# Antibody Fv substitutions against a transcriptional regulator

The surface covered by the starting antibody Fv ran along the N-terminal helix of the target, a transcriptional regulator, and into the serine-rich loop that follows. It also took in the edge of a strand and part of the C-terminal helix. All structures and outcomes here were computed, and none was measured.

Target sequence: MEKQEIKDLLEIIDQQVSSSILGGMHEKYDELEQLGYIEIHKGAVQHSASLTAAGLAHLEELRHHSV

Starting Fv: VH: QVQLVQSGAEVKKPGSSVKVSCKASGGSSSNKFISWVRQAPGQGLEWMGWIVTNFDITNYAQKFQGRVIITADESSNTAYMELNSLKSEDTAVYYCAKKGYIETREGGKPRFKWKQIWGQGTMVTVSS VL: DIVLTQTPLSLPVSLGDQASISCRSSQSLLDENRSRNFHWYLQKPGQSPKLLIYKLSKPASGVPDRFSGSGSGTDFTLKISRVEAEDLGVYFCSQNHQGQNITFGAGTKLELK

The two are predicted to dock like this:
Amino acid sequence: MEKQEIKDLLEIIDQQVSSSILGGMHEKYDELEQLGYIEIHKGAVQHSASLTAAGLAHLEELRHHSV
Amino acid sequence: QVQLVQSGAEVKKPGSSVKVSCKASGGSSSNKFISWVRQAPGQGLEWMGWIVTNFDITNYAQKFQGRVIITADESSNTAYMELNSLKSEDTAVYYCAKKGYIETREGGKPRFKWKQIWGQGTMVTVSS
Amino acid sequence: DIVLTQTPLSLPVSLGDQASISCRSSQSLLDENRSRNFHWYLQKPGQSPKLLIYKLSKPASGVPDRFSGSGSGTDFTLKISRVEAEDLGVYFCSQNHQGQNITFGAGTKLELK
Repeated sequence: MEKQEIKDLLEIIDQQVSSSILGGMHEKYDELEQLGYIEIHKGAVQHSASLTAAGLAHLEELRHHSV
Repeated sequence: QVQLVQSGAEVKKPGSSVKVSCKASGGSSSNKFISWVRQAPGQGLEWMGWIVTNFDITNYAQKFQGRVIITADESSNTAYMELNSLKSEDTAVYYCAKKGYIETREGGKPRFKWKQIWGQGTMVTVSS
Repeated sequence: DIVLTQTPLSLPVSLGDQASISCRSSQSLLDENRSRNFHWYLQKPGQSPKLLIYKLSKPASGVPDRFSGSGSGTDFTLKISRVEAEDLGVYFCSQNHQGQNITFGAGTKLELK
């Protein structure tokens, strides 16, 4: 997964654009979880995700370089 | 610096459709995420849906499923909300909003805070 | 949908007063280890809503430190330590819990006595 796509997904999670996993993107969220950037939560209807401390730190790095 | 500028007020008949535009201008703008919210006169806020333009993903509030279509044109930095089969109950101000962040400093350390930008609102009146 | 119930609906104050606005959700919104999907908005007369407090307690850009948010489970509070004229308007609580429909409270109008 490329840096820009990682940044975009972490932004969606951090800014709570959607707390649910975006449709068709389960494998990308699994990759973010394997990298330690997010935690996936089981929901009754949909799974959701939140940033870990490492995910937030990585997002802040990506924000700094993209400015 | 980023602004969301919406199309002008509209008067519509029941059974017709309306399409409201929301153009991002100023600064380093991107329409990656646009949310639509409405407010009937003298009432509270009601979420309609959002679009994530770079992934072409939409989500609609259950109440509006089947009547609302949210789209975006990245070449013009413009998002659209179309509401079909209008009823008098659809009379409201319609807002677009974009989430983002701004770098701040806390104790000499860079931090990031949410910054939301809202359009000015578009009044849609549905009357016979 | 998750229903948010705000109290009071109207809150008359004098400038310099402390103010407290409550919001109760129909189901728990806080995950002990996760993002807090609860926010506050302010809508001043004739203006669009503006984000005030996000993720329960974090001030949005440009929000002065006299505003604070707190809460747990189903009960949430917005406090203003010293009301100023620019704080007058309608306050809305909002939730985006687990990707369900985003909902708002009916609003609390902060107005002068």

Numbering is sequential along each chain. Binder residues are marked heavy or light, and each step was compared with the baseline, the best design up to that point.

## 1. Light R36I

Light R36, in CDR-L1, hydrogen-bonded to target Q16 through its backbone. What R36I did, in the prediction, was reduce binding, and it was dropped. The variant could not be placed reliably on the target. Isoleucine has the same backbone groups, so its branched side chain may have disturbed the loop's shape.

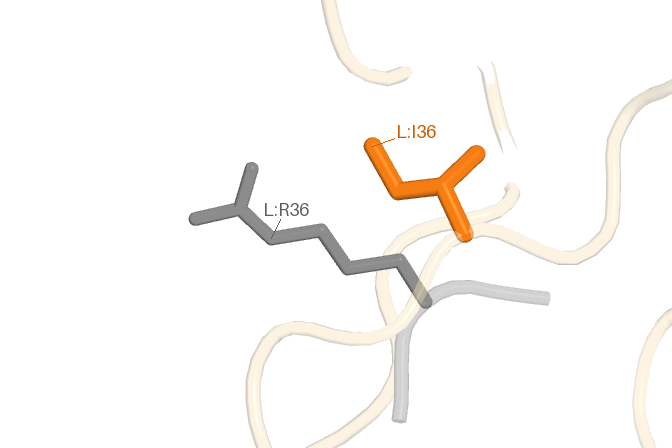
Light R36I, with no target residue near enough to draw; close-ups show the old side chain in gray, the new one in orange and target residues in blue. In every panel, a dashed line is a polar contact in that particular model; some don't hold up in repeat predictions, and the text doesn't count them.

## 2. Heavy K99R

Heavy K99, in CDR-H3, lay against target Q15 and hydrogen-bonded to the backbone of target Q15 and Q16. Judged against the baseline, the K99R variant's predicted hold was neither firmer nor looser, so lysine stayed.

Arginine kept the Q15 contacts but lost the Q16 bond, and heavy G100 lost its bond to target Q15. New contacts, from heavy N31 to target Q15, heavy V52 to target I12 and light E32 to target H41, may have compensated.

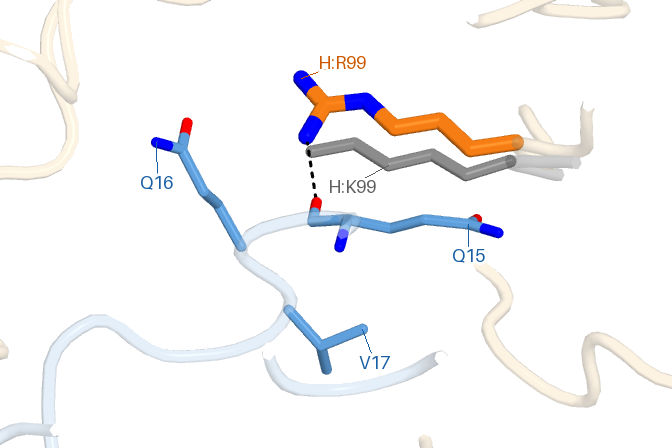
Heavy K99R beside target Q15, Q16 and V17.

## 3. Heavy N54E

Heavy N54, in CDR-H2, hydrogen-bonded to target D8. When N54E was introduced, predicted binding declined sharply, and it was discarded. No dependable pose emerged. Asparagine can donate a hydrogen bond to aspartate, whereas glutamate probably set one negative charge against another.

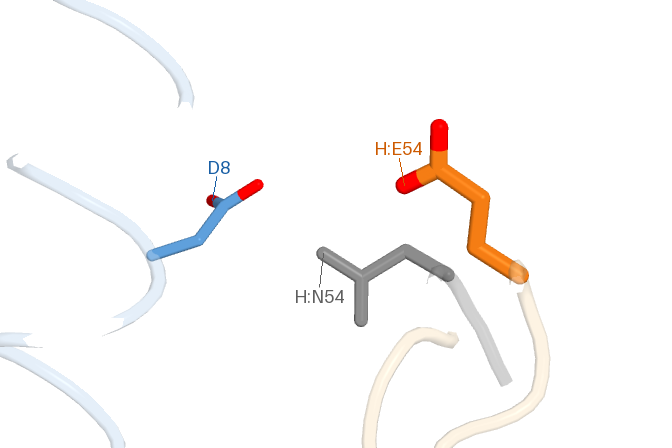
Heavy N54E laid onto the earlier design's pose, with target D8.

## 4. Light Q98V

Light Q98, in CDR-L3, bonded to target S20 through its backbone. By the model's reckoning, the Q98V variant was a stronger binder, and it became the baseline.

Valine nestled against target S19, S20 and S48. Light N33 gained contact with target H41, while light G99 lost its backbone bond to target S19. A compact nonpolar side chain probably fitted among these small serines better than a long, flexible amide.

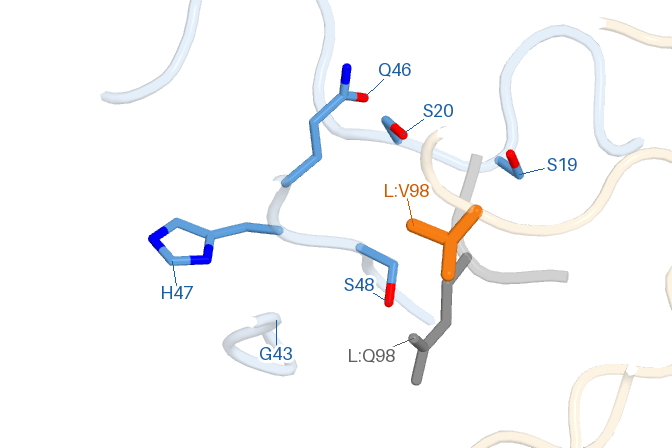
Light Q98V with target S19, S20, Q46 and S48.

## 5. Light N37T and light G99Q

Light N37, in CDR-L1, both touched and hydrogen-bonded to target Q16, and the backbone of light G99, in CDR-L3, now bonded to target S20. There was reason to expect that N37T with G99Q made binding weaker, and neither was kept.

Threonine only grazed target Q16, while the new glutamine leaned on target Q46 and bonded to its backbone. Light K55 no longer rested on target Q16, nor light V98 on target S20. The loosened grip on Q16 was a plausible cause, but the two effects could not be separated.

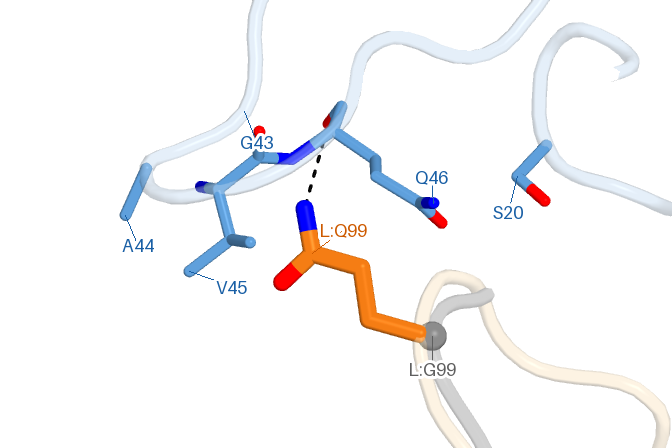
Light G99Q near target S20, V45 and Q46.

## 6. Heavy F112L

Heavy F112, in CDR-H3, rested on target E60 and R63 in the C-terminal helix. What F112L did was greatly reduce predicted binding, so phenylalanine stayed. The variant's position on the target was uncertain. A flat aromatic ring can cover long side chains and attract an arginine's charge, which leucine probably could not match.

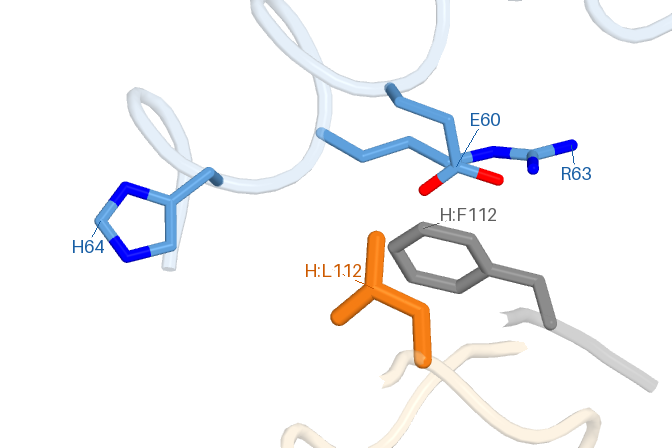
Heavy F112L with target E60, R63 and H64.

## 7. Heavy Y101R and light V98E

Heavy Y101, in CDR-H3, lay against target E11 and R63, and light V98 against target S19, S20 and S48. With Y101R and V98E, the modelled hold was far looser than the baseline's, and both were dropped.

No convincing pose was found. Arginine may have been repelled by target R63, and glutamate may have buried a charge among the serines. Either or both could have been responsible.

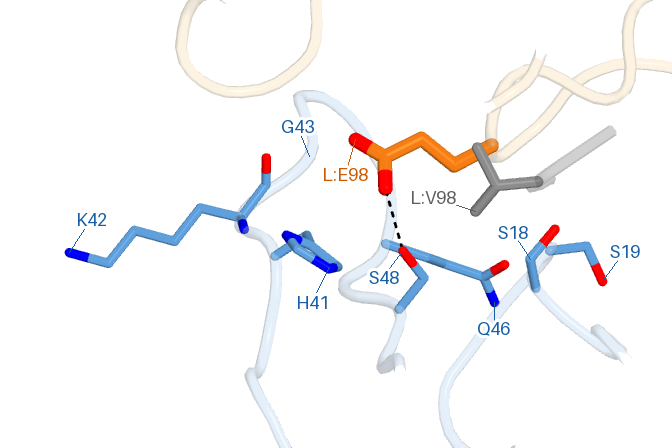
Light V98E near target S18, S19, Q46 and S48.

## 8. Light G99P

Light G99 made a backbone hydrogen bond to target S20. When G99P was introduced, computed binding declined, and glycine was retained.

Proline touched target S20 and Q46, and heavy W50 gained contact with target V17. However, hydrogen bonds disappeared between heavy K99 and target Q16, heavy G100 and target Q15, and light N96 and target S19. As step 5 also hinted, this loop may have needed glycine's flexibility.

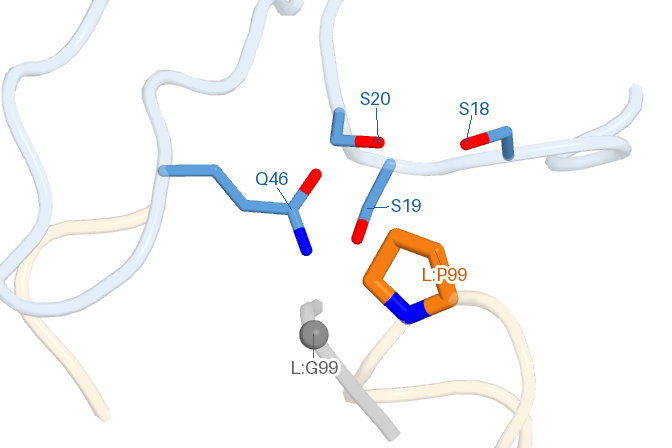
Light G99P with target S18, S19, S20 and Q46, the old binder laid onto the new pose.

## 9. Heavy G100E

Heavy G100, in CDR-H3, bonded to target Q15 through its backbone. The model rated the G100E variant a weaker binder than the baseline, and it was set aside.

Glutamate found no lasting contact. Neighbouring heavy K99 lost its bonds to the backbone of target Q15 and Q16, and heavy W114 came away from target Q16. Adding a charged side chain probably disrupted the loop's close approach.

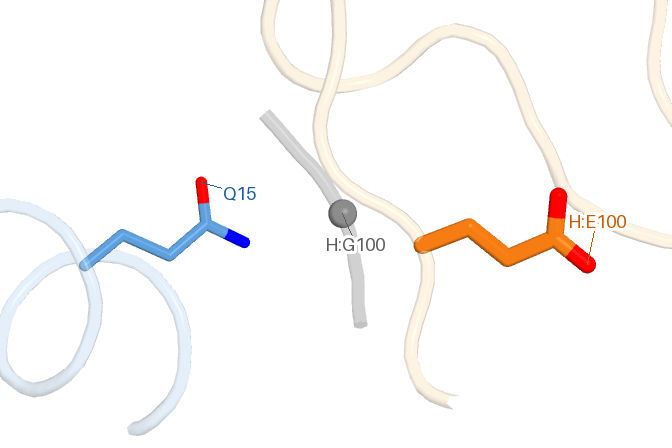
Heavy G100E beside target Q15.

## 10. Light R36I

In the current baseline, light R36 only brushed target Q16. R36I was expected to make binding weaker here too, and it was again dropped. Once more the pose was unreliable. So slight a contact did not explain the result, which suggested an indirect role in shaping CDR-L1.

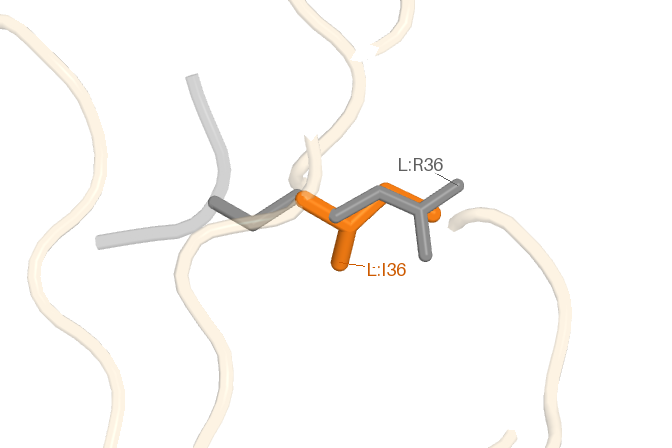
Light R36I, with no target residue close enough to show.

## 11. Heavy Y101T and light V98Q

Heavy Y101 sat against target E11 and R63, and light V98 against target S19, S20 and S48. Together, Y101T and V98Q reduced predicted binding, and neither was carried forward.

Threonine made only glancing contact with target E11, Q15 and R63, and glutamine replaced valine's packing with a backbone bond to target S19. Light N96 gained a bond to the backbone of target V17, but heavy W50 lost its own, and heavy K99 lost its bond to target Q16. Since V98Q reversed step 4, the loss could not be pinned on the tyrosine alone.

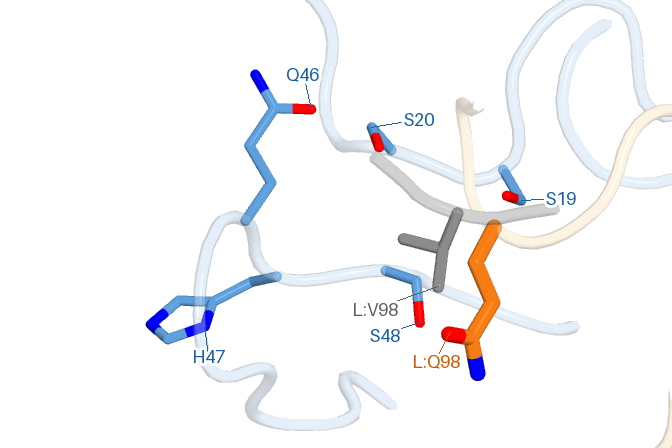
Light V98Q with target S19, S20, Q46 and S48.

## 12. Heavy S30Y

Heavy S30, in CDR-H1, had no persistent contact with the target. The S30Y variant's predicted hold was about as firm as the baseline's, so serine stayed. Tyrosine did not engage the target either, and probably lay outside the interface. Heavy K99 lost its bond to the backbone of target Q16 at no evident cost.

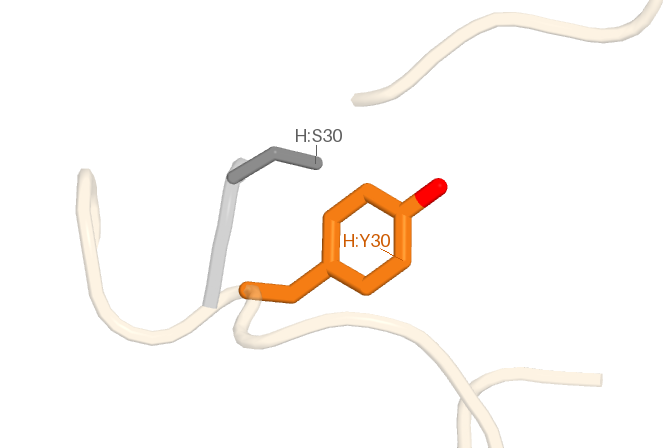
Heavy S30Y, with the old binder laid onto the new pose and no target residue near enough to draw.

## 13. Light N33T

Light N33, in CDR-L1, touched target H41 and hydrogen-bonded to target S48, both in strands. When N33T was introduced, predicted binding improved, and the variant became the baseline.

Threonine stayed against H41 but gave up the S48 bond, while heavy W114 gained a bond to the backbone of target D14. The local contacts did not explain the gain, though the Fv may have settled differently.

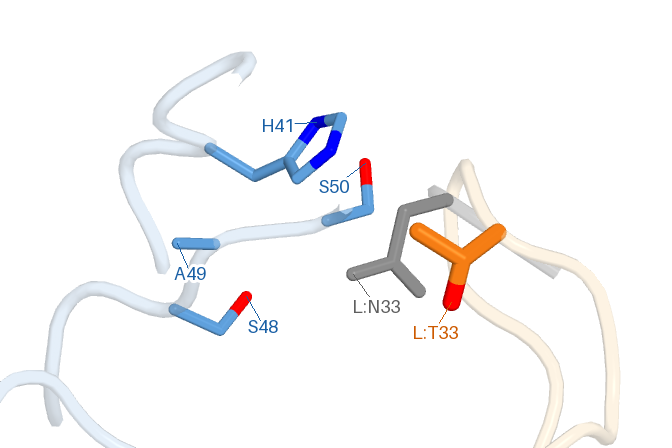
Light N33T with target H41, S48, A49 and S50.

## 14. Heavy Y101D and light E32R

Heavy Y101 contacted target E11 and R63, while light E32, in CDR-L1, scarcely reached target H41. By the model's reckoning, combining Y101D and E32R gave a much weaker binder, and both were discarded.

The pose could not be determined with confidence. Aspartate removed the ring and may have been repelled by target E11, but the charge reversal at light position 32 could also have contributed.

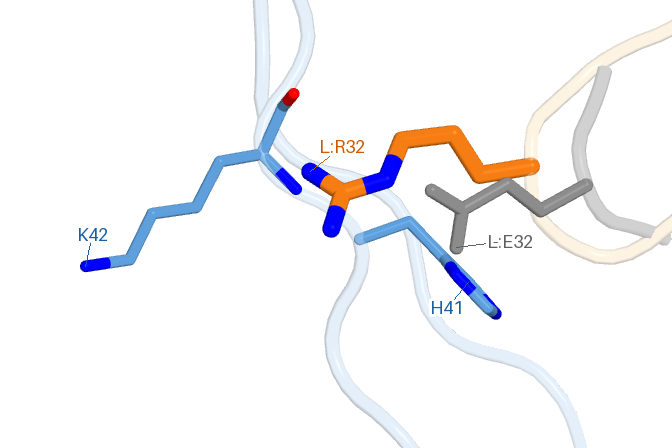
Light E32R laid onto the earlier design's pose, with target H41 and K42.

## 15. Heavy I57V and light S35Q

Heavy I57, in CDR-H2, lay against target L22 and M25, and light S35, in CDR-L1, had no stable contact. There was reason to expect that I57V with S35Q made binding stronger, and both were kept.

Valine only skimmed target L22, while the backbone of light Q35 bonded to target Q16. That bond may have outweighed the lost packing, although neither substitution was tried alone.

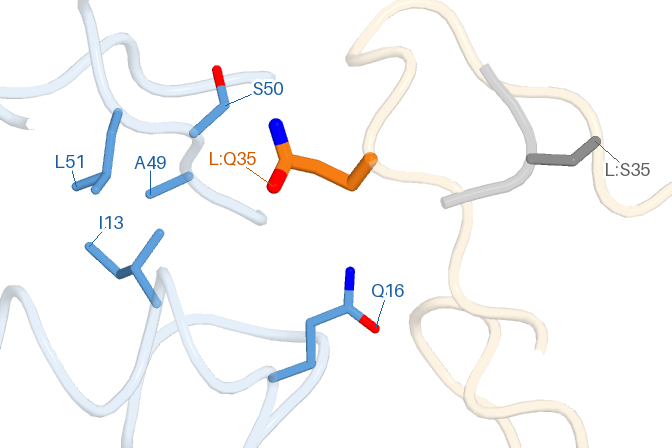
Light S35Q near target I13, Q16 and S50, the old binder laid onto the new pose.

## The final design

The best design carried light Q98V, N33T and S35Q with heavy I57V. It was predicted to bind far better than the starting Fv, with moderate confidence in the modelled interface.

Final Fv: VH: QVQLVQSGAEVKKPGSSVKVSCKASGGSSSNKFISWVRQAPGQGLEWMGWIVTNFDVTNYAQKFQGRVIITADESSNTAYMELNSLKSEDTAVYYCAKKGYIETREGGKPRFKWKQIWGQGTMVTVSS VL: DIVLTQTPLSLPVSLGDQASISCRSSQSLLDETRQRNFHWYLQKPGQSPKLLIYKLSKPASGVPDRFSGSGSGTDFTLKISRVEAEDLGVYFCSQNHVGQNITFGAGTKLELK

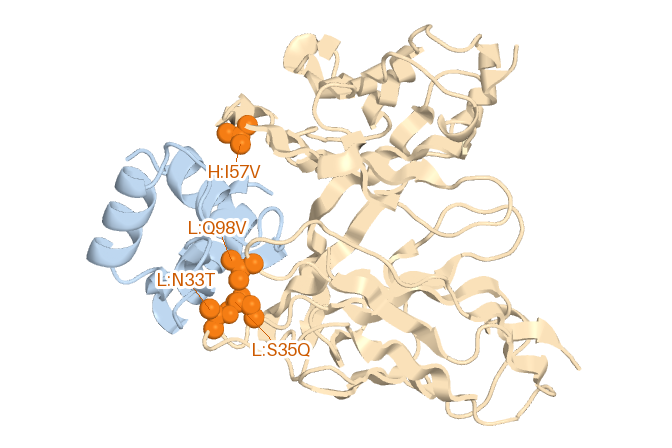
The final complex, with the target in pale blue, the binder in pale orange and the changed side chains as orange spheres.

## What the target wants from a binder

The predictions favored polar partners around target D14 to Q16. Light Q35, N37 and H39 bonded to target Q16, heavy K99 and light N96 bonded to its backbone, and light K55 formed a salt bridge with target D14. Target D8 suited a positive charge and a hydrogen-bond donor, heavy K32 and N54.

Aromatic rings covered much of the rest. Heavy F112 lay on the C-terminal helix, and heavy Y101 spanned target E11 and R63, though it was never varied alone. Heavy F33, W50, F55 and W114 lined the N-terminal helix and following loop, but went untested. Compact, branched side chains were favored at light 98, among the serines, and at light 33, beside target H41.

The predictions argued against an acid facing target D8, leucine in place of heavy F112, isoleucine at light 36, and replacing the glycines at heavy 100 and light 99.